Side-chain recognition of DsrE by a helical minibinder

The target was DsrE, a bacterial sulfur reduction protein.

Target sequence: MSTVLITLREGPYGSEMPFTALKLAGTILAEHPQTAVRLFLVSDAVHCAVDQQTPPEGWPNIGEMLRDVIARGAEVKLCVTCVKARGLTYIPLIPGAGIGSMSDFSDWTVTSDRVISL

Starting binder, 86 residues: GSGKPGSPEGKVFEMFGDRLKAASEEELRALSEEMVDELEILLRKEKDYDDDLSEEEKEALEASKTQFAQDIRYLWKELKEEQANQ

Predicted structure:
Amino acid sequence: MSTVLITLREGPYGSEMPFTALKLAGTILAEHPQTAVRLFLVSDAVHCAVDQQTPPEGWPNIGEMLRDVIARGAEVKLCVTCVKARGLTYIPLIPGAGIGSMSDFSDWTVTSDRVISL
Amino acid sequence: GSGKPGSPEGKVFEMFGDRLKAASEEELRALSEEMVDELEILLRKEKDYDDDLSEEEKEALEASKTQFAQDIRYLWKELKEEQANQ
């Protein structure tokens, strides 16, 4: 089994990178079903995992895209320091979005076969 | 995933179970803070210390606490859904 780590550092709706990262994750899951997908969110990207996002009509809903890739088997972790710094500890996050330390990030980086940073 | 029986997480869920089941959404934040504080006490007891934690150990502790805060919210929603279905 091959494993891909996608790291994401930019927040939703201020950059196209969250959309691109989640589209890539979903496409890998659909077209390469034997490939495990990991997403590690740092910095402003942790906001992608806040539940109940309601962007303007016509915009991709980043939260729903994240929920969809989680439901399809992607493993997702948010940097704990980034979550706390942004006041998100007790804010509803999408179910299945986990919390990770730098040790978790390090482990995922060295144990993944491919690492993509967006 | 709500912590295993006998784990620090499981013990906190046992200690606070009735209060969690009874909590409104408005009460949940304060209750969660109490539960997370108790988890930290139990996690620190497992280390049996007077020693300062390394920076890595502190971050891992904070990750465990933050994950637990999210687990509490998830369990609370499940409990409220069960109550609504009765």

The site ran from the target's helical V80, T81 and K84, through a loop bearing T89 to P95, to a short strand around I99 and then S101 to S103. The binder's third helix lay along this surface, while its second helix met the target's Y90.

All structures and binding effects described here were computed, not measured. At each step, swaps were made in the template, the best binder so far, and judged against it.

1. Our model estimated that R29→E/E59→D/T66→I diminished binding. The shorter D59 still touched the target's V80 but no longer reached S101 or M102, and I66 traded V80 for K84. E29 left the target's Y90, as did the binder's S32, E33 and A69. With losses in several places, no single swap could be blamed, and the starting binder remained the template.

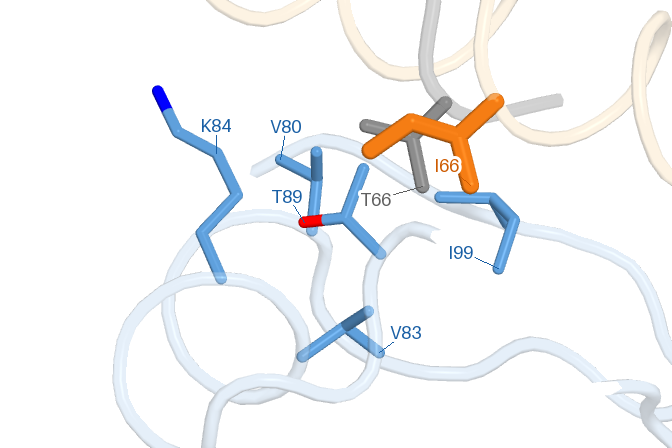
T66→I beside target V80, K84, T89 and I99, with the old side chain gray, the new one orange and target residues blue. Here and below, any dashes link polar atoms that lie close in one sampled model; the text goes by what most predictions agree on, which may be fewer bonds.

2. Introduced into the starting binder, A60→D/T66→V was a predicted improvement. A60 had only grazed the target's S101, whereas D60 hydrogen-bonded to it. Valine, shaped like threonine but with a methyl for the hydroxyl, kept the target's V80, T89 and I99 and added K84, plausibly suiting this largely nonpolar patch. Both swaps entered the template.

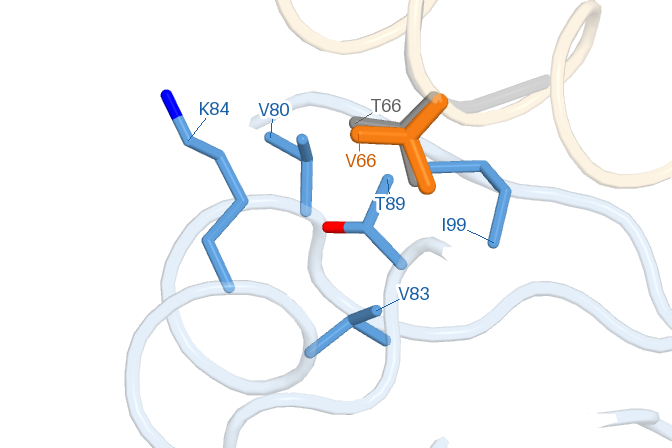
T66→V among target V80, V83, K84, T89 and I99.

3. Engineered into the template, V36→L/R73→Y tightened binding in the model. The longer L36 rested against the target's Y90, which valine had scarcely reached. Y73 lay on the target's P92, as arginine had, but offered an aromatic face, often a good partner for proline. The binder's Y74 also gained a hydrogen bond to the target's D51. The pair was carried forward.

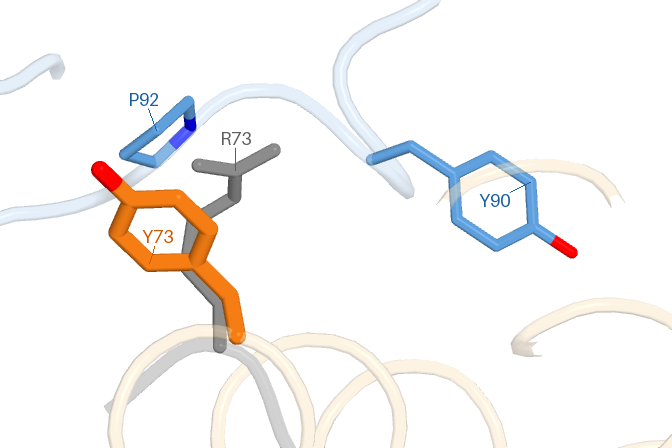
R73→Y near target Y90 and P92.

4. With R29→V/D60→T/A69→F, affinity was expected to stay about level. V29 and F69 both met the target's Y90, like their predecessors, so the larger ring at 69 found no new partner. T60 gave up the hydrogen bond to the target's S101, and the binder's Q70 lost its bond to the T89 backbone. These losses were either cheap or offset, and the template stood.

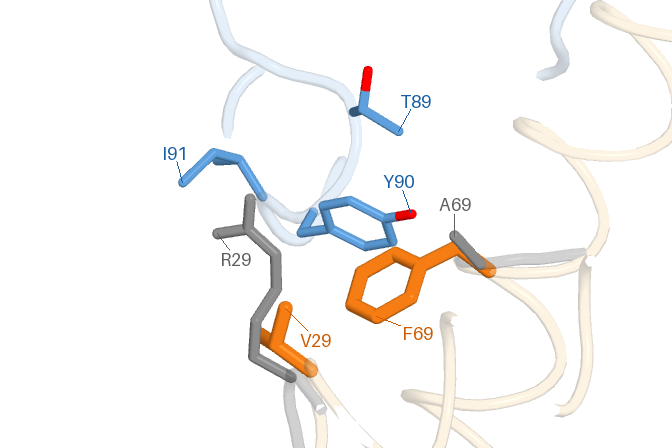
A69→F and R29→V near target T89, Y90 and I91.

5. The G17→A/S64→A variant's computed affinity was much the same as the template's. Alanine generally favors helices, but neither position touched the target steadily before or after. A new contact between the binder's A69 and the target's T89 made no evident difference, and the swaps were dropped.

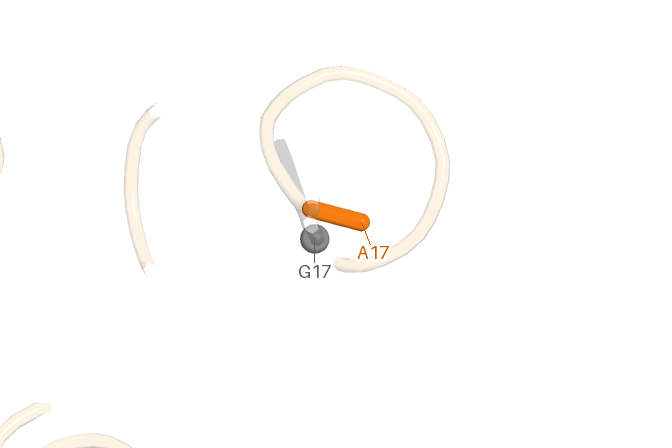
G17→A, with no target residue close enough to be drawn.

6. Our model estimated that D60→Y/A63→V left binding essentially unchanged. V63 spread from the target's V80 onto I99, G100 and S101, but Y60 found no steady partner, and the binder's E59 lost its hydrogen bonds to the target's T81 and M102 backbone. Extra packing may have balanced the lost polar contacts. The template was retained.

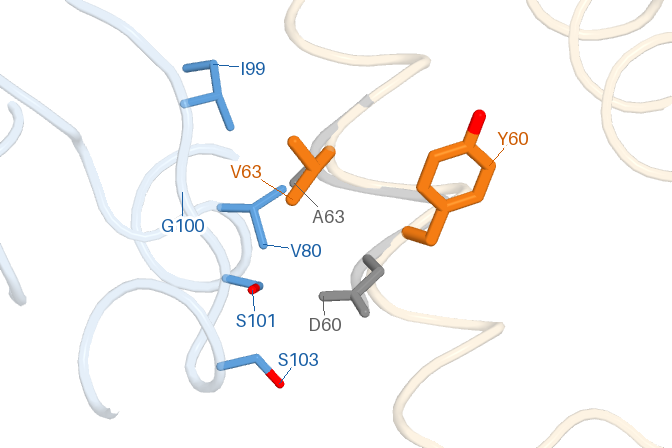
A63→V and D60→Y beside target V80, I99, G100, S101 and S103.

7. S32→A/E62→R was a major predicted setback. E62 had formed a salt bridge with the target's K84; arginine still lay against that lysine but set positive charge beside positive charge, a likely cause of the decline. A32 also drew away from the target's Y90, and the binder's E59 lost its bond to T81. Neither swap was kept.

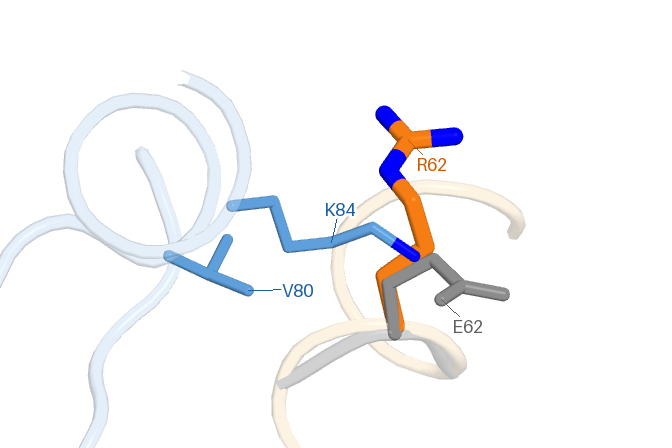
E62→R beside target V80 and K84.

8. Built into the template, R29→M/E33→H/Y73→I loosened the modelled binding. M29 and H33 stayed on the target's Y90, the histidine adding a hydrogen bond. I73 shifted from the target's P92 to Y90, although the binder's Y74 picked up the proline. Losing the ring at 73 may have mattered, but the contacts gave no clear explanation. The variant was set aside.

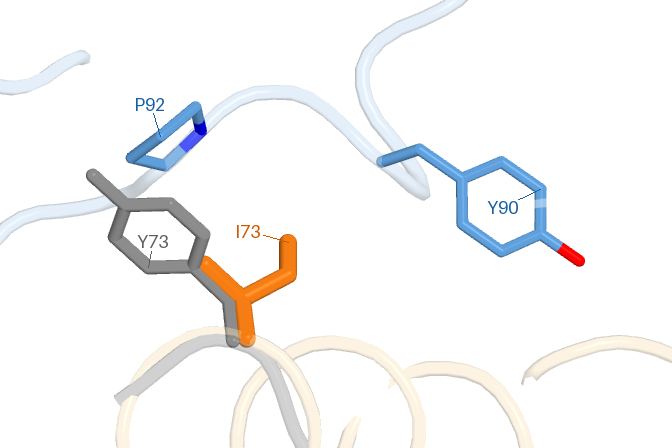
Y73→I near target Y90 and P92.

9. With E59→D/Q70→L, affinity was expected to fall sharply. The amide of Q70 had hydrogen-bonded to the target's backbone at T89, I91 and L93. Leucine lay against L93 and I99 but could not satisfy those polar groups, probably a costly exchange. D59 kept its hydrogen bonds while losing packing on the target's V80 and M102. The template stayed as it was.

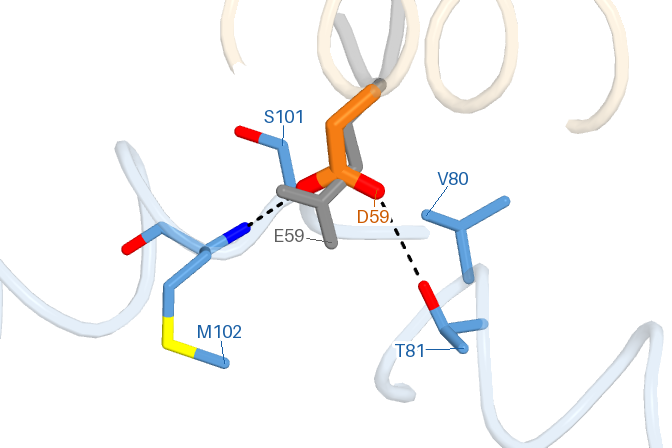
E59→D beside target V80, T81, S101 and M102.

10. The R29→K/Y74→E variant's predicted affinity was lower than the template's. K29 preserved the contact with the target's Y90, so the likelier cause lay at 74. Tyrosine had covered the target's P95 and hydrogen-bonded to D51 and the L93 backbone. Glutamate merely brushed the loop and brought a negative charge toward D51. Both swaps were discarded.

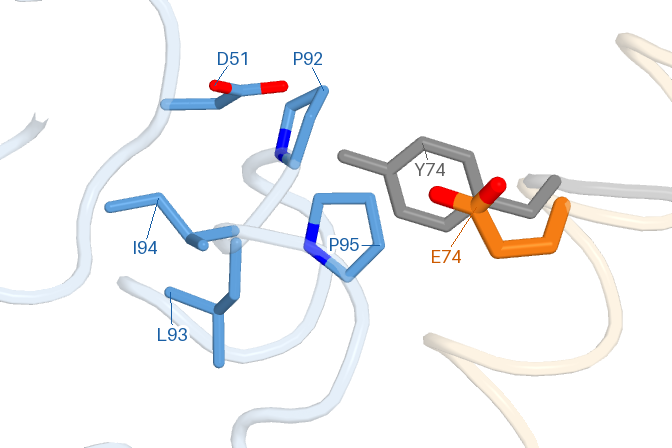
Y74→E near target D51, P92, L93 and P95.

11. Our model estimated that E33→Y/E59→V/D60→S greatly diminished binding. Y33 remained on the target's Y90, but V59, short and nonpolar, kept only S101 and forfeited the bonds to T81 and the M102 backbone. S60 lost steady contact. Since steps 4 and 6 had tolerated losing D60, suspicion fell mainly on 59. The template was unchanged.

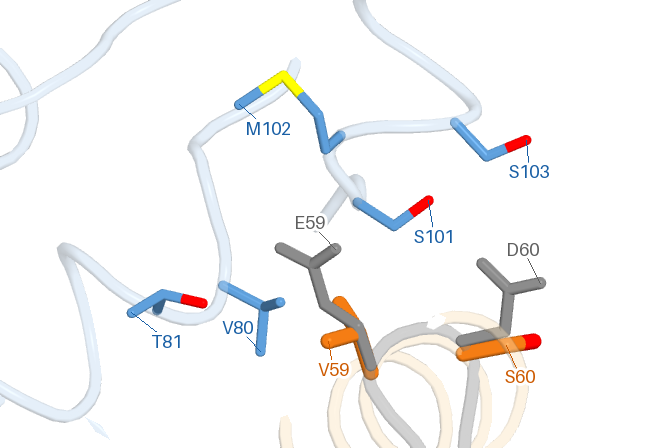
E59→V and D60→S beside target V80, T81, S101, M102 and S103.

12. Introduced into the template, R29→W/Q67→I was a severe setback by prediction. W29 still met the target's Y90. I67 touched the target's I99 but lacked the amide with which glutamine had bonded to its backbone, and the binder's V66 slipped off V80 and K84. That bond may have helped seat the helix. Neither swap survived.

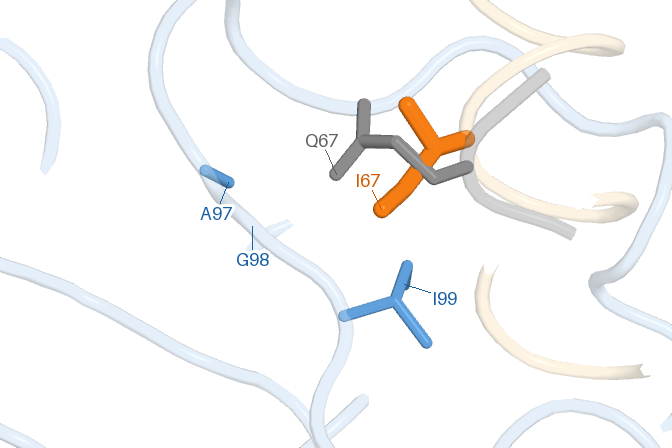
Q67→I beside target A97, G98 and I99.

13. E59→K/V66→A markedly loosened the computed binding. K59 reversed the charge and only skimmed the target surface where glutamate had made hydrogen bonds. A66 kept the target's I99 but fell short of V80, K84 and T89, presumably leaving that patch underfilled. Either could have been costly, and both were rejected.

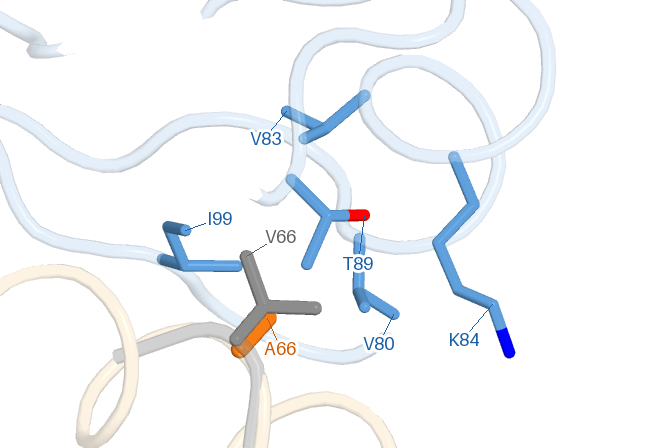
V66→A among target V80, V83, K84, T89 and I99.

14. With S32→R/S54→T/K58→R, affinity was expected to increase. R32 continued to pack against the target's Y90 and, being longer than serine, also hydrogen-bonded to its backbone. Positions 54 and 58 had no steady contact before or after, making R32 the likeliest contributor, though it was never tried alone. All three joined the template.

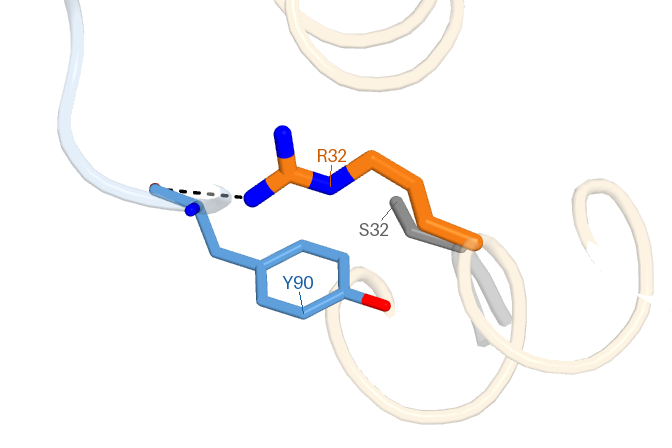
S32→R beside target Y90.

15. The D60→N/V66→P variant's modelled affinity was far below the template's. P66 touched the same target residues as valine, but proline lacks a backbone NH and probably distorted the helix. Consistent with this, the binder's E59 lost hold of the target's V80, T81 and S101. N60 also lost its bond to S101. The template was kept.

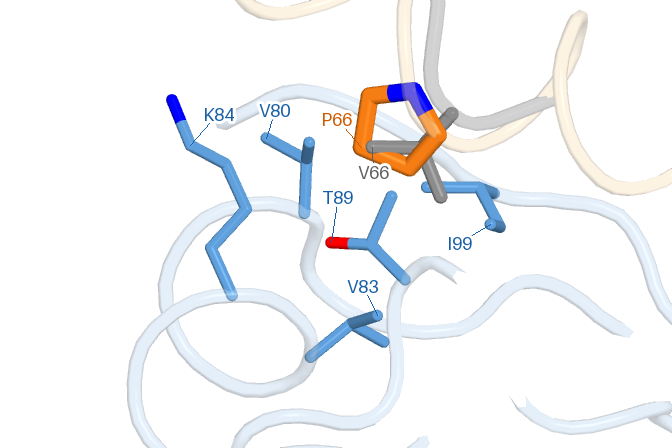
V66→P among target V80, V83, K84, T89 and I99.

16. Our model estimated that A63→H/Q67→I strongly diminished binding. I67 again gave up the bond to the target's I99 backbone. H63 formed one there instead, yet the binder's E59 lost its bond to T81, and D60 its bond to S101. The bulky ring may have displaced the helix, though Q67→I had accompanied a large decline before. The swaps were not adopted.

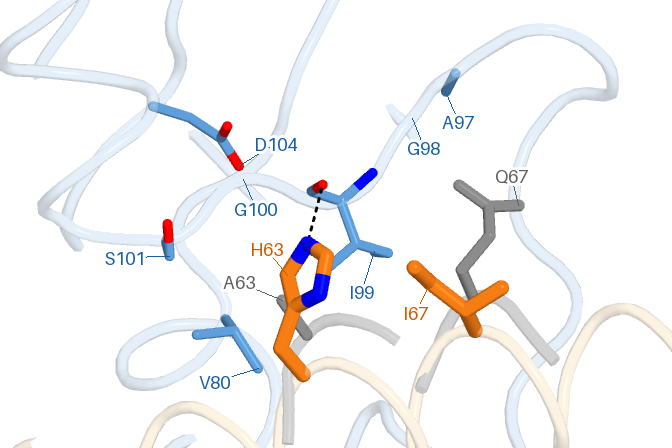
A63→H and Q67→I beside target V80, G98, I99, G100 and S101.

The best design was the template from step 14, carrying S32→R/V36→L/S54→T/K58→R/A60→D/T66→V/R73→Y. It was predicted to bind far better than the starting binder, with a confidently modelled interface.

Final binder: GSGKPGSPEGKVFEMFGDRLKAASEEELRALREEMLDELEILLRKEKDYDDDLTEEEREDLEASKVQFAQDIYYLWKELKEEQANQ

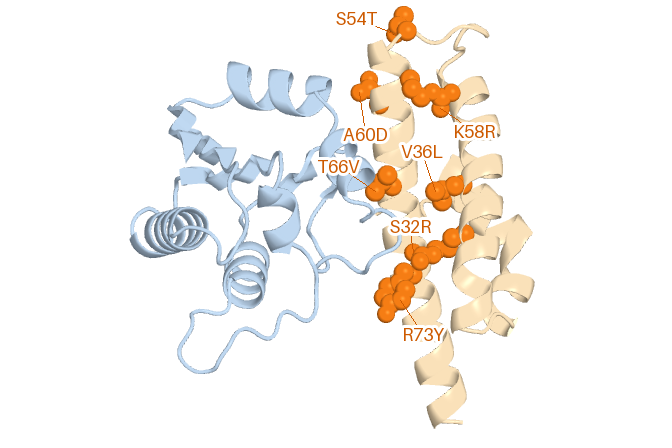
The final complex, with the target pale blue, the binder pale orange and side chains that differ from the start as orange spheres.

Although no swap was tested alone, the predictions favored a compact nonpolar center held by polar side chains on the binder's third helix. Valine suited position 66, against the target's V80, K84, T89 and I99, with alanine or valine at 63. Glutamines at 67 and 70 satisfied the target's backbone, E59 reached T81 and M102, and E62 paired with K84. Tyrosines at 73 and 74 covered the target's prolines, the latter also bonding to D51. On the second helix, R32 and L36 were favored against the target's Y90, while binder positions 29, 60 and 69 appeared more forgiving.

The predictions argued against shortening E59, reversing the charge at 59 or 62, replacing either glutamine with a hydrophobe, removing either tyrosine, or placing alanine or proline at 66.